The target is cystatin-B from Salmonidae: IMMCGGAAQVKDATPEVQQICDKMKPHAEEKAGKKFDVFTAKTFTTQVVAGTNFFIKVHVGGDEFMHLCVHKTLPHAGGKLELHRVQTPKTHNDPIGFF

The starting antibody, numbered sequentially along each chain: VH: QVQLVQSGAEVKKPGSSVKVSCKASGGDFEYFTIGWVRQAPGQGLEWVGSVSRRFDKTNYARKFQGRVTITADKSSNIAYMELTSLRFEDTAVYYCARVKPGIVTEDGDGTLSYIDVWGQGTTVTVSS VL: QSALTQPPSASGSPGQSVTISCTGTYNDIGGYNFVSWYQQHAGKVPKLMIFEVSKRPSGVPDRFSGSKSGNTASLTVSGLQAEDEADYYCSSPVFGTRYLVFGGGTKLTVL

Predicted structure:
């Protein structure tokens, strides 16, 4: 259920969030213009829209991170994943949030 | 530094075909979408089509459907645009370009967004 | 035929600001935040100046800015300099396709 006026609640990544990242990895690589040998979700937050936006902090090796905005459509629309935006490079100190 | 280097100028007769090459360097070609844009003399930019080898996706602008084939050879890092049944109005500079995606589904469908790298252009002249 | 409408020309004196418009529909500019702008000097290849409506690639000075409202995108060039004299093209994806469309181009003259 939507939290009215709620702050972004940052959570540790789950296996489901990692699976989302694994599906989006090729598209994140195309957006970034390079291959990632490490692509491990660390934290995430969500935003209720017509579906759900996942904002995910991903470790991509060394001290480098990137942030993904992944939209998941409503169940009746198939629950499909779309990579909308990325932010790179990021550091471990850059908190995940809405973007 | 990503660079796109195209094959040299071509002079062709009406009814013939041309195949322009575009060699990429300085990046992971597997992850590129290569687009083709043409510019007739004194005219603006016109989208021809694109290829993404990794997702096995191609697209062609409706105007060129049936006459254009765009391919990419991962082993050589070369993309090609072949245009058949050439007409006088196909005279133009043809650019290859690296195109960045917009919204992308997990299957690789979705939109394109912008061009960040341009080749130097290949002049194709169609004359009798 | 251009899918996006730009004025054919624009002009300004050094130091002034000029805004170039790019009008489409709800199926392109209005529906996406992926407007891009390209500068092309005579006889040269185009160069990306703005992407995703308002973002500047590295090396593009901040006197180039972009925005949109509804179905119209705008490129503003402030502090005009002689080297800004060029053709400018806008571009956007189109709903239901996997290609880009371009505006007809605007010739910017610095007086």
């Amino acid at each position: 259920i939507m939290m009215c006026g709620g702050a972004a609640q940052v959570k540790d990544a789950t296996p489901e969030v990692q699976q989302i990242c694994d599906k989006m990895k090729p598209h994140a690589e195309e957006k970034a213009g390079k291959k990632f040998d490490v692509f491990t979700a660390k934290t995430f937050t969500t935003q209720v829209v017509a579906g759900t936006n996942f904002f995910i902090k991903v470790h991509v090796g060394g001290d480098e991170f990137m942030h993904l905005c992944v939209h998941k459509t409503l169940p009746h629309a198939g629950g499909k994943l779309e990579l909308h935006r990325v932010q790179t490079p990021k550091t471990h100190n850059d908190p995940i949030g809405f973007f | 530094q990503v660079q796109l280097v195209q094959s040299g100028a071509e002079v062709k007769k009406p009814g013939s075909s041309v195949k322009v090459s575009c060699k990429a360097s300085g990046g992971d070609f597997e992850y590129f979408t290569i687009g083709w844009v043409r510019q007739a003399p004194g005219q603006g930019l016109e989208w021809v089509g694109s290829v993404s080898r990794r997702f096995d996706k191609t697209n062609y602008a409706r105007k060129f459907q049936g006459r254009v084939t765009i391919t990419a050879d991962k082993s050589s890092n070369i993309a090609y645009m072949e245009l058949t049944s050439l007409r006088f109005e196909d005279t133009a500079v043809y650019y290859c370009a690296r195109v960045k995606p917009g919204i992308v589904t997990e299957d690789g469908d979705g939109t394109l967004s912008y061009i960040d790298v341009w080749g130097q252009g290949t002049t194709v002249t169609v004359s009798s | 035929q251009s899918a996006l409408t730009q004025p054919p020309s624009a002009s300004g004196s050094p130091g002034q600001s000029v805004t170039i418009s790019c009008t489409g529909t709800y199926n392109d500019i209005g529906g996406y935040n992926f407007v891009s702008w390209y500068q092309q000097h005579a006889g040269k290849v185009p160069k990306l100046m703005i992407f995703e409506v308002s973002k500047r690639p590295s090396g593009v000075p901040d006197r180039f800015s972009g925005s949109k409202s509804g179905n119209t995108a705008s490129l503003t060039v402030s502090g005009l300099q002689a080297e800004d004299e060029a053709d400018y093209y806008c571009s956007s994806p189109v709903f239901g396709t996997r290609y880009l469309v371009f505006g007809g181009g605007t010739k910017l003259t610095v007086l």

All structures and changes in binding here come from prediction, not measurement.

What happens with glutamate in place of heavy Val104 and leucine in place of heavy Thr105? Predicted binding is far weaker, with no reliable pose. Both original residues hydrogen-bond through their backbones, valine to the target's Leu83 and threonine to its His27. Valine also rests against His27, where a charge may fit poorly.

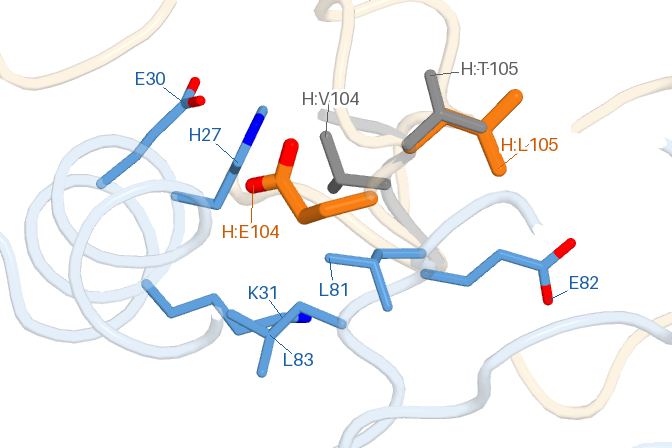
Heavy Glu104 and Leu105 near target His27 and Leu83, with old side chains gray, new ones orange and the target blue. Throughout, dashed lines are the polar contacts of just the one model drawn; the description keeps to bonds found in a majority of the models.

How about arginine in place of heavy Tyr31 and glutamine in place of heavy Glu106? The predicted effect is strongly negative, and docking becomes uncertain. Arginine could be repelled by the target's Lys35, which tyrosine contacts, while glutamine removes a negative charge beside its Lys23.

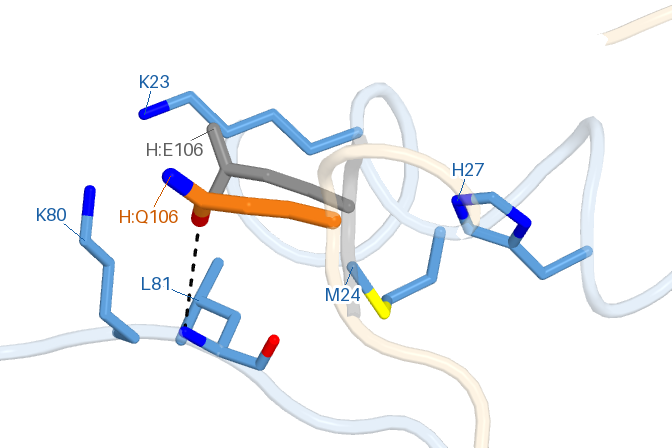
Glutamine at heavy 106, with target Lys23, Met24 and His27.

Can serine stand in place of heavy Arg54, with alanine in place of heavy Pro101? This candidate is far inferior by the score and has no dependable pose. Serine is too short and neutral to keep arginine's salt bridge to target Glu29. Alanine lacks the rigid ring that sits against target Glu30 and Lys31.

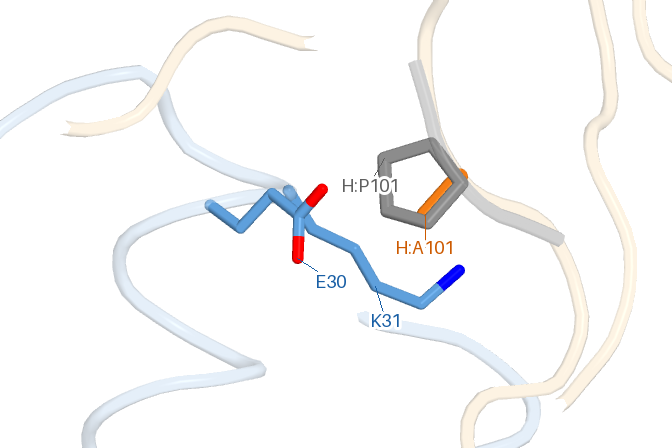
Alanine at heavy 101, with target Glu30 and Lys31.

What follows from isoleucine in place of heavy Tyr31 and alanine in place of heavy Gly102? Predicted binding is stronger, and this becomes the template. Tyrosine lay against target Glu29 and Lys35, whereas isoleucine nestles along the loop from Gly33 to Lys35. Heavy Asp28 gains a salt bridge to that lysine, though heavy Phe55 loses contact with target Pro26. Alanine keeps glycine's backbone hydrogen bond to target Lys31 and may stiffen CDR-H3.

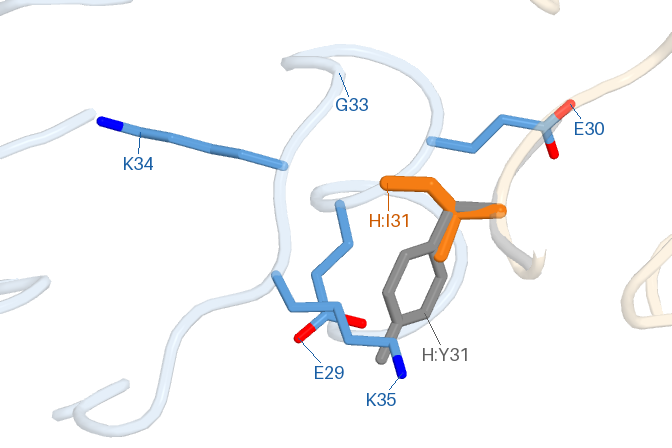
Isoleucine at heavy 31, with target Gly33, Lys34 and Lys35.

And tyrosine in place of heavy Pro101, with isoleucine in place of heavy Gly108? The pair is predicted to weaken binding sharply, leaving no trustworthy pose. Proline fits against the target's helix and glycine only grazes its His27, so added bulk may crowd the helix or reshape CDR-H3.

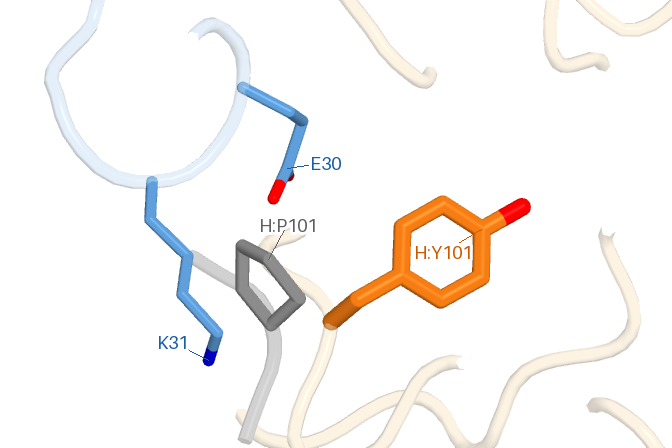
Tyrosine at heavy 101, with target Glu30 and Lys31.

What about valine in place of heavy Ile103 and tyrosine in place of light Phe34? Predicted binding is weaker. Valine still touches Glu82 and His84 on the target's strand, and tyrosine adds a hydrogen bond to the His84 backbone. The contacts show no obvious loss, although the smaller valine may fill the space less well.

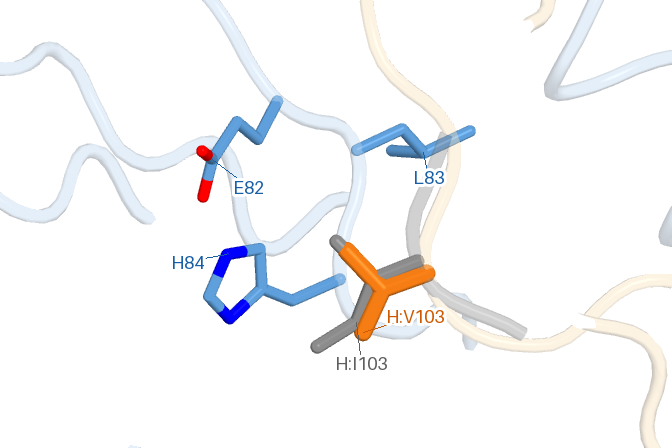
Valine at heavy 103, with target Glu82 and His84.

Suppose the heavy chain takes proline in place of Ile31, aspartate in place of Pro101 and leucine in place of Ala102, with tyrosine in place of light Phe34? The predicted effect is heavily negative. The antibody docks differently: position 31 loses its contacts, leucine meets target Lys11 and Thr14, and tyrosine bonds to target Asp12. Aspartate beside the target's acidic Glu30 may disfavor the original pose.

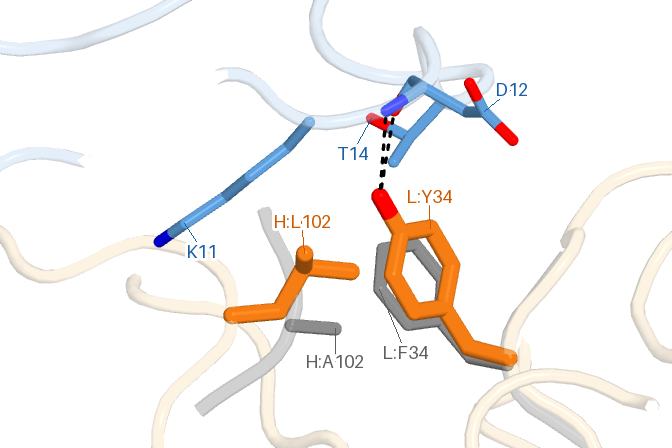
Heavy Leu102 and light Tyr34 near target Lys11, Asp12 and Thr14, with the old binder laid onto the new pose.

What comes of glutamine in place of heavy Thr105 and, in the light chain, glutamate in place of Tyr32, tyrosine in place of Phe34 and valine in place of Leu100? The candidate is superior by the score, and all four mutations enter the template. Glutamine keeps the backbone bond to target His27 and, being longer, reaches Glu82. Tyrosine's hydroxyl can bond to the backbone of target His84, which phenylalanine only brushed. Glutamate skims target Arg85, a complementary charge, while valine makes no lasting contact. The credit cannot be divided among them.

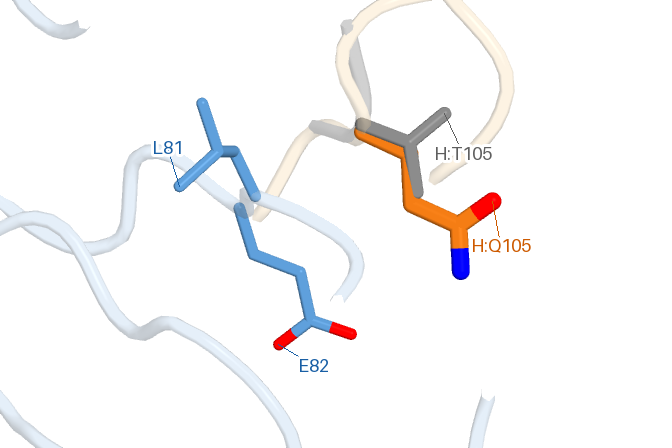
Glutamine at heavy 105, with target Leu81 and Glu82.

How does valine in place of heavy Arg54 fare alongside glutamine in place of light Glu32? Predicted binding is much weaker. Valine gives up arginine's salt bridge to target Glu29 and hydrogen bond to the Pro26 backbone, and glutamine loses the faint contact with target Arg85. Heavy Asp28 also loses its salt bridge, so the cost may be spread out.

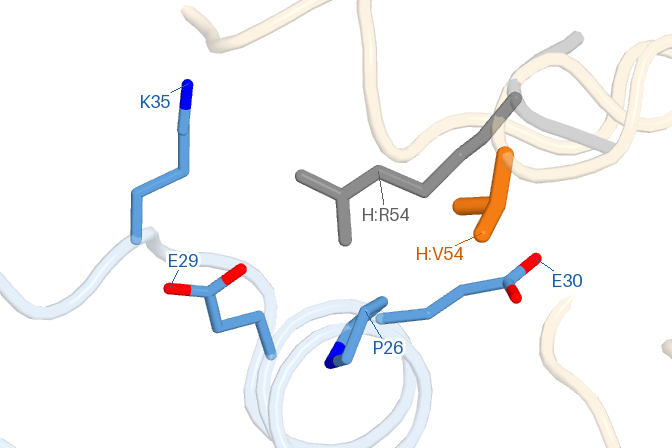
Valine at heavy 54, with target Pro26, Glu29 and Glu30.

What if the heavy chain carries histidine in place of Phe32, tyrosine in place of Thr33, asparagine in place of Gln105 and glutamine in place of Glu106? The set is predicted to weaken binding greatly, and no convincing pose emerges. Bulky tyrosine may disrupt threonine's hydrogen bond to target Glu30, asparagine may fall short of Glu82, and the charge beside Lys23 disappears.

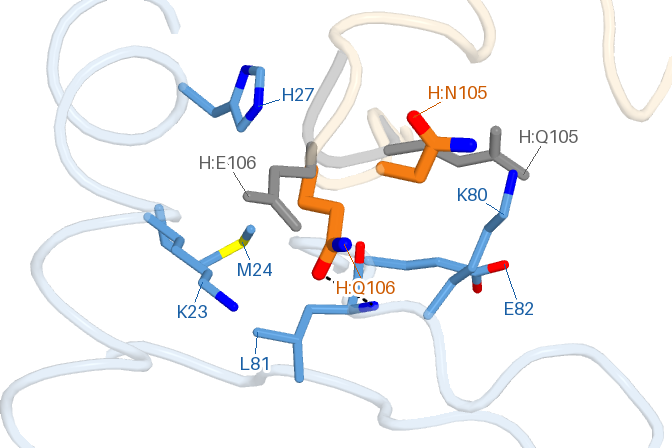
Heavy Asn105 and Gln106, with target Lys23, His27 and Glu82.

What results from aspartate in place of heavy Arg54 and phenylalanine in place of light Tyr34? Predicted binding is about unchanged, and the template stays. Aspartate makes no stable target contact, and phenylalanine loses the bond to target His84. Removing arginine's repulsion with target Lys35 might compensate, but valine removed it too, so the contacts leave this unexplained. The salt bridge to target Glu29 seems dispensable here.

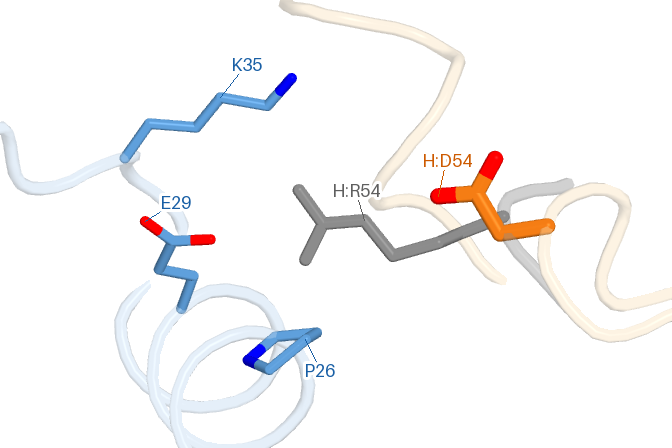
Aspartate at heavy 54, with target Pro26, Glu29 and Lys35.

And asparagine in place of heavy Pro101, with tyrosine in place of heavy Glu106? The candidate is far inferior by the score, its pose uncertain. It gives up both proline's rigidity next to target Lys31 and the acidic side chain lying on target Lys23 and Met24. Either loss could unsettle CDR-H3.

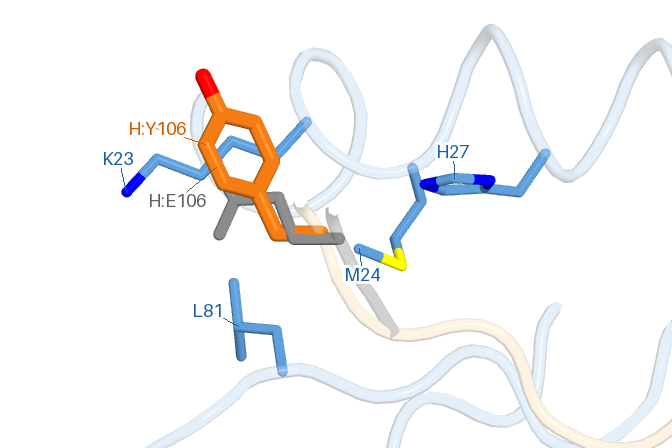
Tyrosine at heavy 106, with target Lys23, Met24 and His27.

How does the heavy chain take isoleucine in place of Thr33, serine in place of Pro101, arginine in place of Glu106 and serine in place of Gly108? The predicted effect is severely negative, with no credible docking. Isoleucine has no hydroxyl for target Glu30, arginine brings a like charge toward target Lys23, and the serines may alter the loop's shape.

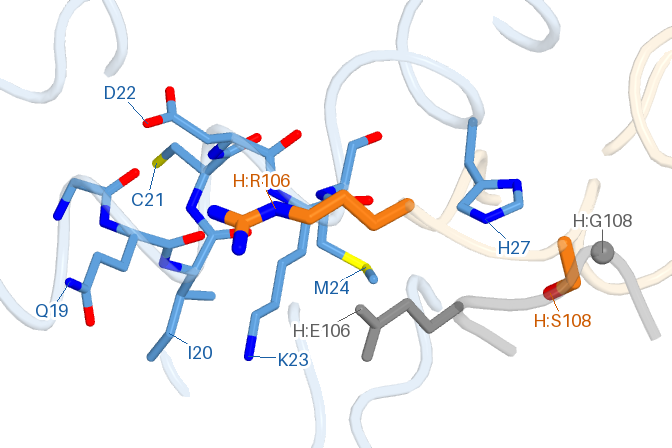
Heavy Arg106 and Ser108 near target Asp22, Lys23 and His27, with the variant laid onto the earlier pose.

What about heavy-chain leucine in place of Phe32, lysine in place of Arg54, tyrosine in place of Phe55 and glutamine in place of Glu106? Predicted binding is far weaker, and the pose is unresolved. Lysine and tyrosine are mild changes beside target Pro26. Every candidate so far that replaces Glu106 has lost its pose, which casts suspicion on that mutation without isolating it.

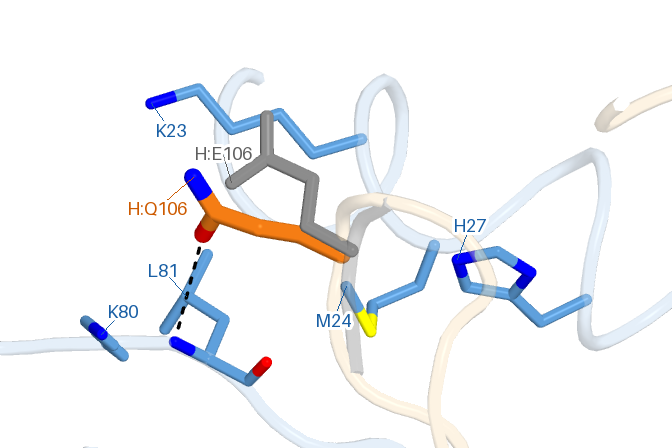
Glutamine at heavy 106, with target Lys23, Met24 and Leu81.

Suppose the heavy chain has tyrosine in place of Ile31, glycine in place of Ala102 and glycine in place of Asp107, with tyrosine in place of light Glu32? These are predicted to weaken binding drastically, and no firm pose forms. Three mutations restore starting residues, giving up isoleucine's fit along the target's Gly33 to Lys35. Since the starting antibody docks with those residues, losing Asp107 may matter, perhaps for loop shape, as it hardly reaches target His27.

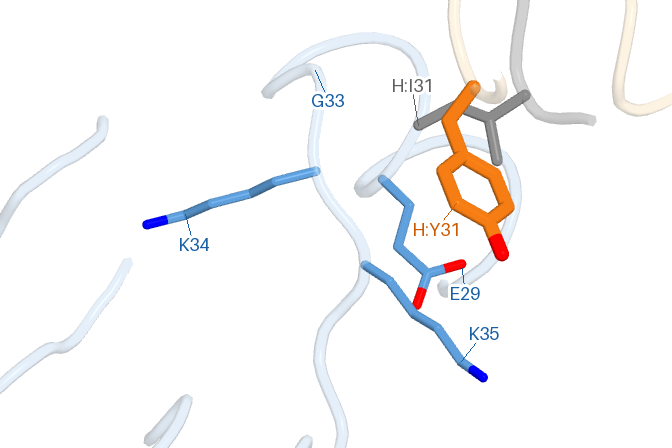
Tyrosine at heavy 31, with target Gly33, Lys34 and Lys35.

What happens with phenylalanine in place of heavy Arg54 and arginine in place of heavy Lys100? The predicted effect is negative. Phenylalanine stays against target Pro26 but cannot form arginine's polar bonds. The new arginine bonds to the backbone of target Lys31, and heavy Glu106 gains a salt bridge to target Lys23, yet these additions bring no net benefit.

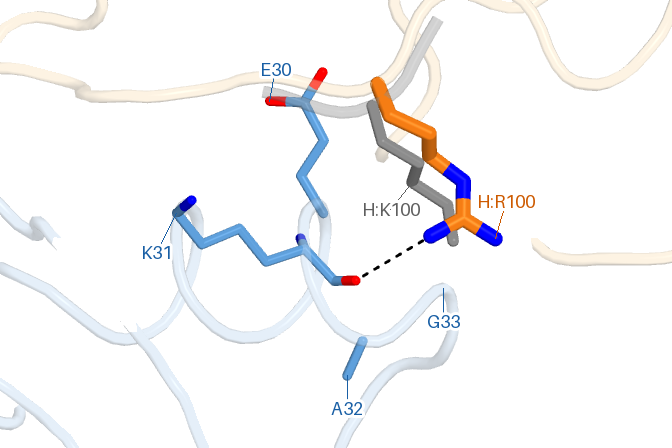
Arginine at heavy 100, with target Glu30, Lys31 and Gly33.

How about glutamate in place of heavy Tyr114 and arginine in place of light Gly31? Predicted binding is stronger, and the template takes both. Neither position holds a target contact before or after, so the effect is presumably indirect. Light Tyr34 gains a hydrogen bond to target Lys31, heavy Ile31 adds contact with target Glu29, and heavy Arg54 no longer sits close to target Lys35.

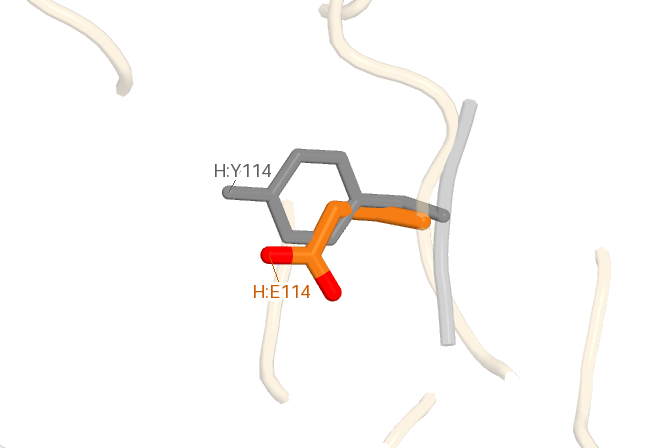
Glutamate at heavy 114, with no target residue near enough to draw.

This candidate is the best overall, far superior to the start by the score and with a confidently predicted interface: VH: QVQLVQSGAEVKKPGSSVKVSCKASGGDFEIFTIGWVRQAPGQGLEWVGSVSRRFDKTNYARKFQGRVTITADKSSNIAYMELTSLRFEDTAVYYCARVKPAIVQEDGDGTLSEIDVWGQGTTVTVSS VL: QSALTQPPSASGSPGQSVTISCTGTYNDIGRENYVSWYQQHAGKVPKLMIFEVSKRPSGVPDRFSGSKSGNTASLTVSGLQAEDEADYYCSSPVFGTRYVVFGGGTKLTVL

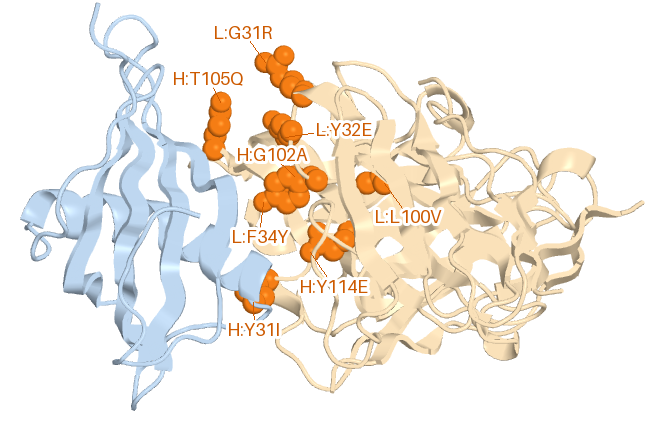
The final complex, target pale blue and antibody pale orange, with mutated side chains as orange spheres.

So what does this target want? The predictions favor a CDR-H3 whose backbone bonds to the target's His27 and Lys31 on the helix and Leu83 on the strand. In the heavy chain, that goes with rigid Pro101, small Ala102, hydrophobic Ile103 and Val104, long polar Gln105 and acidic Glu106. Heavy Thr33 offers a hydroxyl to target Glu30, heavy Phe55 covers target Pro26 and His27, and heavy Ile31 and its acidic neighbors suit the loop around target Lys35. Light Tyr34 links target Lys31 and His84.

The predictions argue most consistently against replacing heavy Pro101 or Glu106, and also against bulk at heavy 33 or a hydrophobic residue at heavy 54. Because mutations always came in groups, each of these preferences remains an inference.